The surface we are looking at belongs to an rRNA methylase from Methanopyri. It is a mostly helical patch, with short stretches of loop, where exposed hydrophobic side chains lie among acidic and basic ones. A helical minibinder of 79 residues covers it.

The target sequence is: MDVRVVLVEPKYDGNIGHVARVMKNFGVKELFLVRPRSELGEVAIARAMHALDLLENAVIVNTLEEAIEDVEAAIATTAVLASTPARNPMMPWEVREAFSDYEKIAVVFGPEDRGLRTWEVELCDATLHIPTSEEYRSMNLSHSVAVVLYELKKMEYVPERYGRAATKREKEVLVKSLDDLMKALNFDSTRRENVCTTFRRFLARARCTDKEIKALLWIFEKAKRRVLGVKRRN

The binder starts as: SELEELFQEVRRRLYRAVKTFPDEDLDEVEEVFEELVEELQRLRRELRAGADPEEIEQRMIQAYRDFLAFLDRMEAKNQ

A model of the two together, with the target as the first chain:
């Protein structure tokens, strides 16, 4: 999934530079600036440095519509909790799954001093709120971008050897494999059901990975084949 | 203006450096460029405080030229 960062009327070029650096950390390459309130000067360059290419390739447009017209969905960020169902925001940890089938999305951030206006939010397909301590609710623009981009990109940079959290379906495949092995060992259905229930509960607590499921599945299938091979000889 | 021309030249050369320099050298370029930015900010504060505009401009020009000379050395190192 390709992610576009859209900054609406950003006030300080230094924050734009910081945003570019954050974008590079997460492999996000498209930066759109809607009516930026300052030129990209020395401060922006200094803050971006290793990500200067993202600043040089940034697209400057006059309207938010122009920044989001070619994406499949636009997500507005807001500091305001909605008082109506139409504005009920997503939390940062919800966005990756919600848009997992999309090829290109935009995440839209308002200016440092006011956030997005209601009509700017209404142009977007969803809203997102980063929950913060009630004692201090404002967040630096680049920090807001980092939170959202991390949540969108976090699964892309996990080393393959670590695996990901196993799905409910993958765990059930393993439970089924154990049941099949117990059938091959001539266990009755009551005994098998009790063991499978225990094993299912164990897997739920273990927080196992897809790699761990795969490894155990191999062992149970191997054992089943050996047991069936012994039966055939006899 | 000469200042704008120098800024655009620095910007172009930094863009090239990002594409061609190893990260270690870019880290050094970043540090030295931050020193330039701090100096320019000091000079802008002096101007607002009533310093001679012509003198401030010449000092800004020299600061940019010193940085370009630094970039010349870094580019020679990376050839």
């Amino acid at each position: 999934m390709d992610v576009r960062v859209v900054l609406v009327e950003p006030k300080y070029d230094g924050n734009i530079g910081h945003v570019a650096r954050v974008m590079k950390n997460f492999g996000v390459k498209e930066l759109f600036l809607v009516r930026p309130r300052s030129e990209l000067g020395e401060v922006a360059i200094a803050r971006a440095m290793h990500a200067l290419d993202l600043l040089e390739n940034a697209v400057i447009v006059n309207t938010l519509e122009e920044a989001i017209e070619d994406v499949e969905a636009a997500i507005a960020t807001t500091a305001v909790l909605a008082s109506t169902p139409a504005r009920n925001p997503m939390m940062p940890w919800e966005v990756r799954e919600a848009f997992s089938d999309y090829e290109k999305i935009a995440v839209v951030f308002g200016p440092e001093d006011r956030g997005l206006r209601t009509w700017e939010v209404e142009l977007c397909d969803a809203t997102l709120h980063i929950p913060t301590s009630e004692e201090y609710r404002s967040m630096n623009l680049s920090h807001s971008v980092a939170v959202v981009l991390y949540e969108l990109k976090k699964m892309e940079y996990v080393p393959e050897r670590y695996g990901r959290a196993a799905t409910k379906r993958e765990k059930e495949v393993l439970v089924k494999s154990l049941d099949d092995l117990m059938k091959a060992l001539n266990f009755d259905s009551t005994r098998r059901e009790n063991v499978c229930t225990t094993f299912r509960r164990f897997l739920a607590r273990a927080r196992c990975t897809d790699k761990e499921i795969k490894a155990l599945l191999w062992i149970f299938e191997k054992a089943k084949r050996r047991v069936l091979g012994v039966k055939r000889r006899n | 203006s000469e200042l704008e021309e120098l800024f655009q030249e620095v910007r172009r050369r930094l863009y090239r450096a990002v594409k061609t320099f190893p990260d270690e050298d870019l880290d050094e370029v970043e540090e030295v460029f931050e020193e330039l930015v701090e100096e320019l900010q000091r000079l802008r504060r002096e101007l607002r405080a009533g310093a001679d505009p012509e003198e401030i401009e010449q000092r800004m020009i020299q600061a940019y030229r010193d940085f370009l000379a630094f970039l010349d050395r870094m580019e020679a190192k990376n050839q």

Every structure and binding effect here is a computational prediction, with no experimental measurement behind it. The binder meets the target with its first two helices, and each variant adds one mutation to the best design so far and is compared with that design.

## Methionine at 33

We begin in the binder's second helix, changing phenylalanine 33 to methionine, and the result is a predicted gain. The ring lies against the target's Glu42, Ile45, Ala46 and Met49, and methionine touches the same residues. The contacts alone don't explain the gain, though a long, flexible chain may follow this surface better than a rigid ring. Met33 is carried forward.

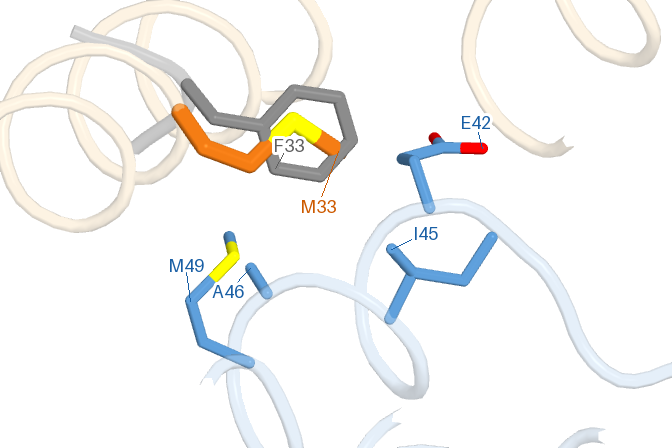
Phenylalanine 33 to methionine beside the target's Glu42, Ile45, Ala46 and Met49, with the old side chain in gray, the new one in orange and target residues in blue. Each close-up shows one of several predicted models, with close polar atoms joined by dashes; the text goes by what most predictions agree on, which may be fewer bonds.

## Tyrosine at 44

Farther along that helix, arginine 44 to tyrosine is computed to be strongly unfavorable. Arginine forms a salt bridge with the target's Glu42, whereas tyrosine finds no lasting contact. The likely cost is the positive charge, which a neutral ring cannot supply. We keep arginine.

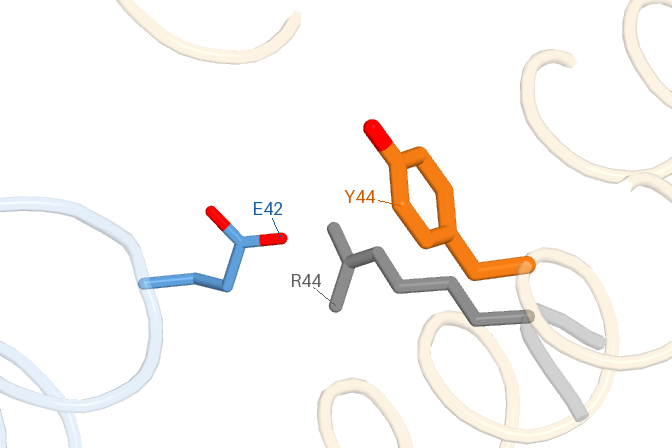
Arginine 44 to tyrosine, shown with the target's Glu42.

## Glutamate at 7

In the first helix, phenylalanine 7 to glutamate brings a large predicted loss. The ring rests on the target's Gly41, Glu42 and Ile45. Glutamate gives up that packing and puts a negative charge near Glu42. Either could hurt, and this variant cannot separate them. Phenylalanine stays.

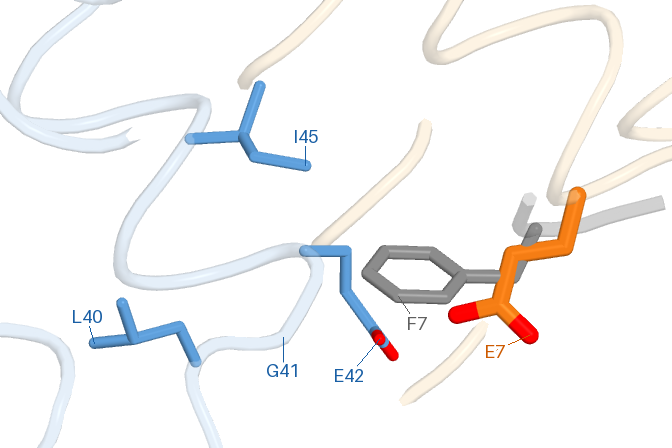
Phenylalanine 7 to glutamate, with the target's Leu40, Gly41, Glu42 and Ile45.

## Glutamine at 18

Valine 18 to glutamine, also in the first helix, is computed to be favorable. Valine touches only the target's Leu52. Glutamine keeps that contact, extends to His50 and Asp53, and hydrogen bonds to both the His50 backbone and Asp53. A neutral amide with some reach seems well suited to this polar spot.

Elsewhere, the binder's Leu26 now meets the target's Met49, while a salt bridge from the binder's Glu34 to the target's Arg47 drops out. Gln18 joins Met33 in the best design so far.

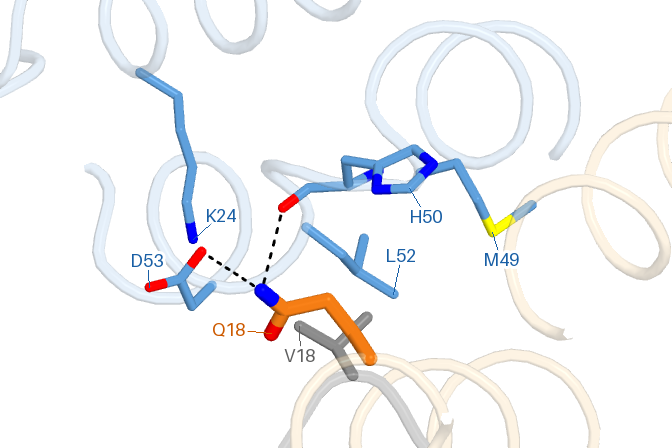
Valine 18 to glutamine, with target residues including His50, Leu52 and Asp53.

## Glutamate at 14

One turn back along the helix, leucine 14 to glutamate gives a large predicted loss. Leucine sits against the target's Met49. With glutamate, the binder cannot be placed reliably, so we have no new contacts to read. Burying a charge against a hydrophobic surface is a plausible cause, and the mutation is dropped.

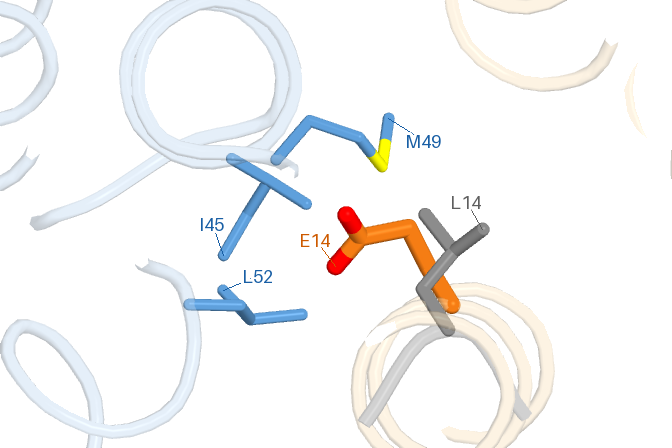
Leucine 14 to glutamate, laid onto the earlier design's pose beside the target's Ile45, Met49 and Leu52.

## Tyrosine at 30

What about glutamate 30 to tyrosine, in the second helix? It is computed to be highly unfavorable. Both side chains touch the target's Met49, but only glutamate makes a salt bridge with its Arg21.

The neighbors shift too. The binder's Leu14 and Leu26 lose touch with Met49, and its Gln18 stops packing against the target's His50, though it gains a hydrogen bond to the backbone of Leu52. The ring probably both removes a useful charge pair and disturbs the surrounding fit. Glu30 remains.

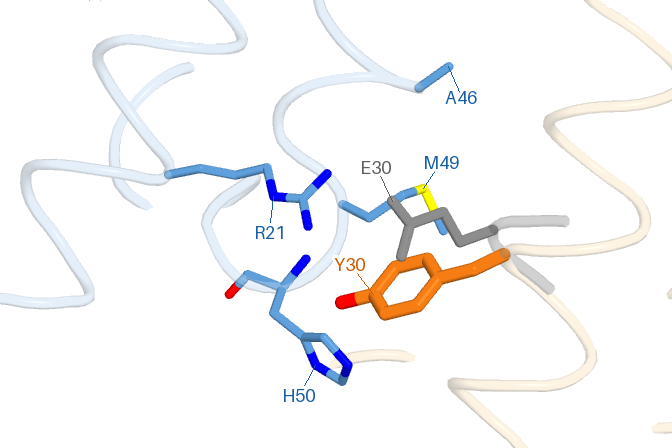
Glutamate 30 to tyrosine, with the target's Arg21, Ala46, Met49 and His50.

## Isoleucine at 14

With leucine 14 to isoleucine we get a predicted gain. Where leucine touches only the target's Met49, isoleucine also meets Ile45 and Leu52. These side chains are isomers, so shape is the likely explanation: branching nearer the backbone seems to fit this hydrophobic patch better.

The salt bridge from the binder's Glu34 to the target's Arg47 returns, and the binder's Gln18 lets go of Leu52. We carry Ile14 forward with Gln18 and Met33.

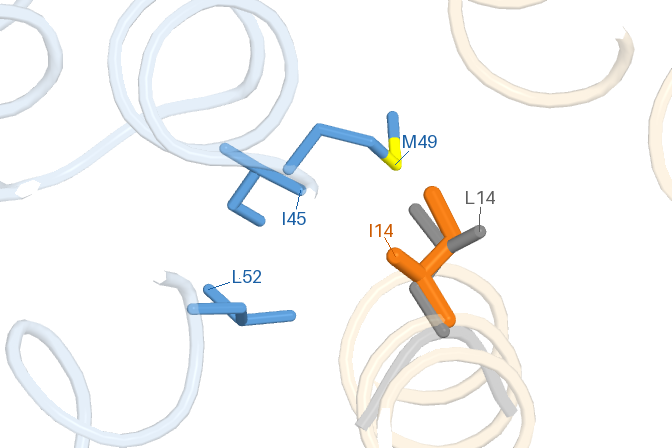
Leucine 14 to isoleucine, with the target's Ile45, Met49 and Leu52.

## Lysine at 18

A large predicted loss follows from glutamine 18 to lysine. Lysine forms a salt bridge with the target's Asp53 and touches His50 and Leu52, but it loses glutamine's hydrogen bond to the His50 backbone and brings its charge close to the target's Lys24.

Along the same helix, the binder's Arg11, Ile14 and Tyr15 lose, respectively, a salt bridge to the target's Glu56 and contacts with Leu52 and Asp53. The new charge pair apparently cannot pay for the repulsion and these disruptions, so glutamine stays.

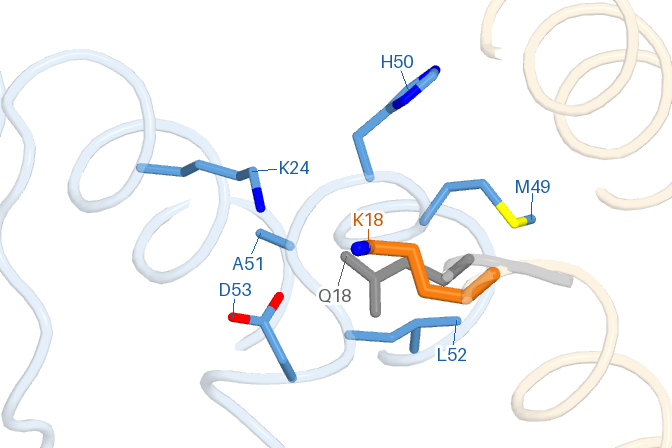
Glutamine 18 to lysine, with target residues including Lys24, His50, Leu52 and Asp53.

## Glutamate at 58

Moving to the binder's third helix, glutamine 58 to glutamate is computed to be about neutral. Neither side chain has a persistent contact with the target, which presumably explains why the added charge matters so little. The mutation is not retained.

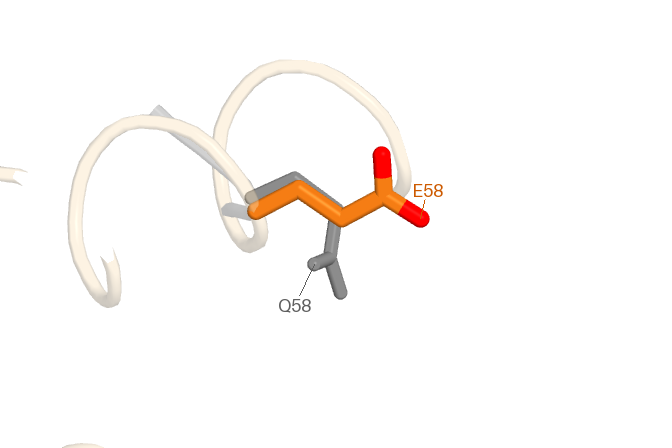
Glutamine 58 to glutamate, with no target residue near enough to be drawn.

## Alanine at 7

Phenylalanine 7 to alanine is computed to be strongly unfavorable. The methyl group keeps none of the ring's contacts with the target's Gly41, Glu42 and Ile45. The first helix also rearranges its contacts: Arg11 exchanges its salt bridge with the target's Glu56 for a hydrogen bond to the Leu40 backbone, Lys19 takes over Glu56, Tyr15 leaves Asp53, and Gln18 regains Leu52.

Alanine introduces no charge, so taken with the glutamate variant, this suggests that losing the ring's packing is costly in itself. We keep Phe7.

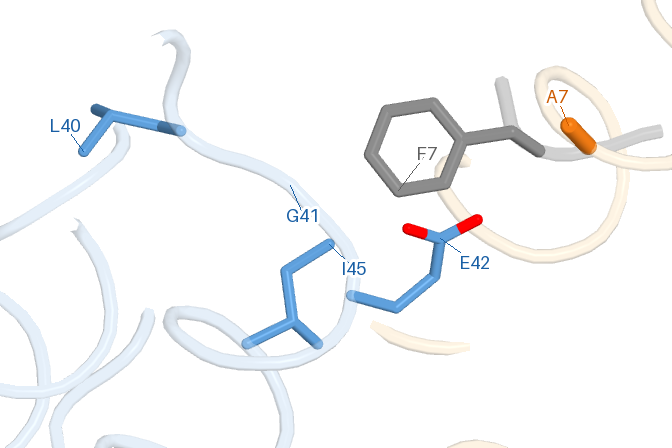
Phenylalanine 7 to alanine, with the target's Leu40, Gly41, Glu42 and Ile45.

## Methionine at 14

For isoleucine 14 to methionine, the outcome is a large predicted loss. Methionine still touches the target's Ile45 and Met49 but misses Leu52, which the binder's Gln18 picks up. The binder's Leu26 and Met33 both lose contact with Met49. Hydrophobicity alone does not appear to be enough here, and the longer, unbranched chain may unsettle the packing around Met49. Isoleucine stays.

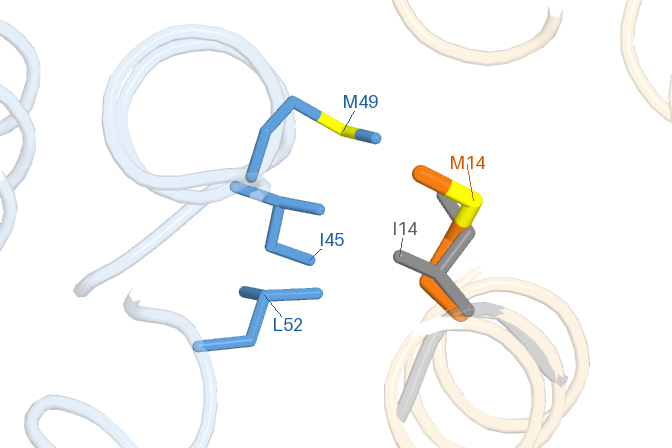
Isoleucine 14 to methionine, with the target's Ile45, Met49 and Leu52.

## Leucine at 33

Methionine 33 to leucine is computed to be very unfavorable. Leucine holds on to the target's Ile45 and Ala46 but loses Glu42 and Met49. Phenylalanine and methionine both span that whole stretch, so this position probably needs more reach than leucine offers. We keep Met33.

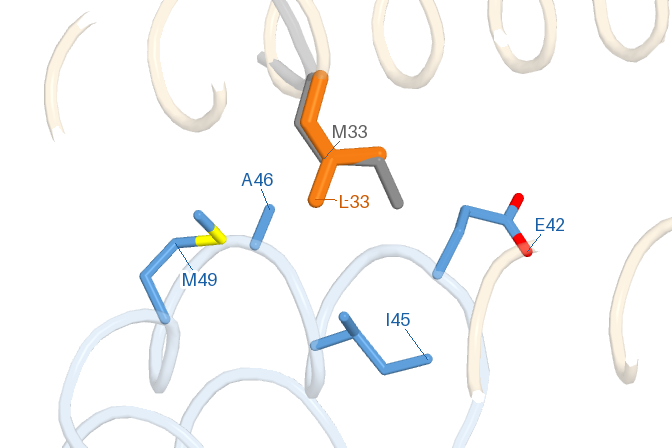
Methionine 33 to leucine, with the target's Glu42, Ile45, Ala46 and Met49.

## Valine at 18

Glutamine 18 to valine restores the starting residue and gives a predicted loss. Valine touches the target's His50 but cannot make glutamine's hydrogen bonds to that residue's backbone or to Asp53. The binder's Asp27 also loses its hydrogen bond to His50, and its Leu26 slips off the target's Met49. Glutamine is thus favored over valine with either leucine or isoleucine at position 14, and it stays.

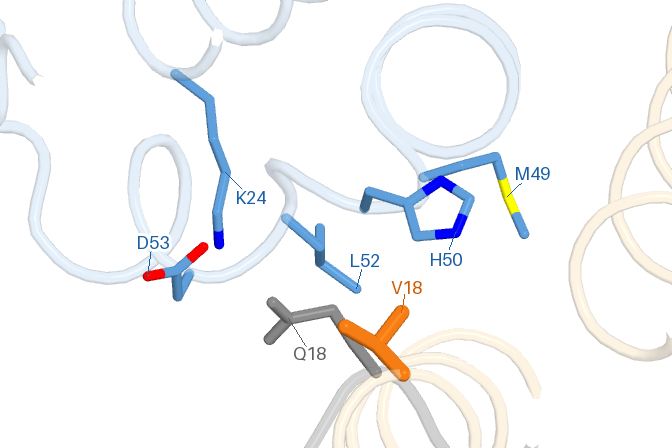
Glutamine 18 to valine, with target residues including Met49, His50, Leu52 and Asp53.

## Lysine at 44

Arginine 44 to lysine leaves predicted binding essentially unchanged. Lysine preserves the salt bridge to the target's Glu42. Set beside the tyrosine variant, this suggests that positive charge matters more than which basic group delivers it. Arginine remains in place.

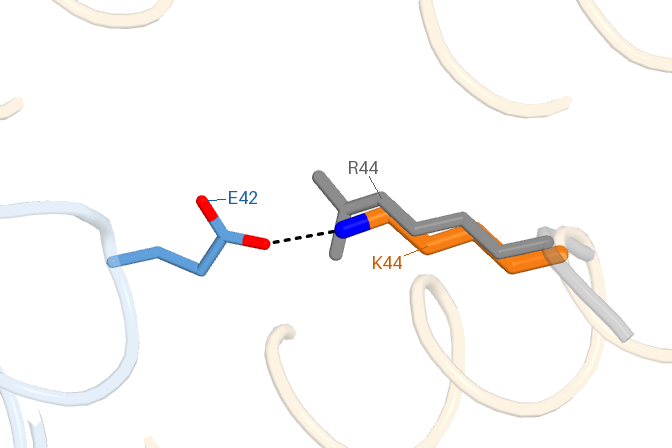
Arginine 44 to lysine, shown with the target's Glu42.

## Alanine at 37

In the second helix, valine 37 to alanine is computed to be unfavorable. Both side chains touch the target's Glu42 and Val43, though alanine presumably fills the space less well. The salt bridge between the binder's Glu34 and the target's Arg47 also disappears, which may contribute. Valine stays.

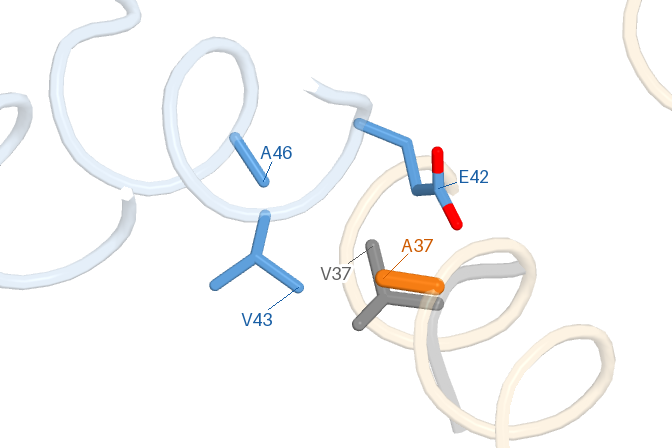
Valine 37 to alanine, with the target's Glu42, Val43 and Ala46.

## The design and its target

The best design overall carries leucine 14 to isoleucine, valine 18 to glutamine and phenylalanine 33 to methionine. Together they give a large predicted gain over the start, with a confidently modelled interface.

Its sequence is: SELEELFQEVRRRIYRAQKTFPDEDLDEVEEVMEELVEELQRLRRELRAGADPEEIEQRMIQAYRDFLAFLDRMEAKNQ

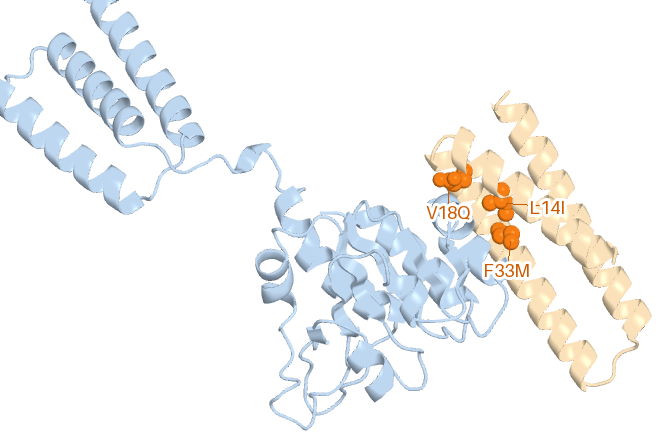
The whole final complex, with the target in pale blue, the binder in pale orange and the side chains that differ from the start as orange spheres.

So what does this target want? The predictions favor closely fitted hydrophobic side chains over its Ile45, Met49 and Leu52. On the binder, that means a bulky ring at 7, a compact, beta-branched isoleucine at 14 and a long, flexible methionine at 33, with valine rather than alanine alongside at 37.

Around that core, they favor matched polar partners: a neutral amide at binder position 18 for the target's His50 backbone and Asp53, an acid at 30 for its Arg21, and either arginine or lysine at 44 for its Glu42. The binder's Arg11, Asp27 and Glu34 also pair with the target's Glu56, His50 and Arg47 in the model, though no variant tests them directly.

The predictions argue against putting acids at 7 or 14, bringing positive charge near the target's Lys24, replacing salt bridges with aromatic rings, or shrinking side chains that pack. They also caution against treating hydrophobic residues as interchangeable, since methionine is favored at 33 and strongly disfavored at 14.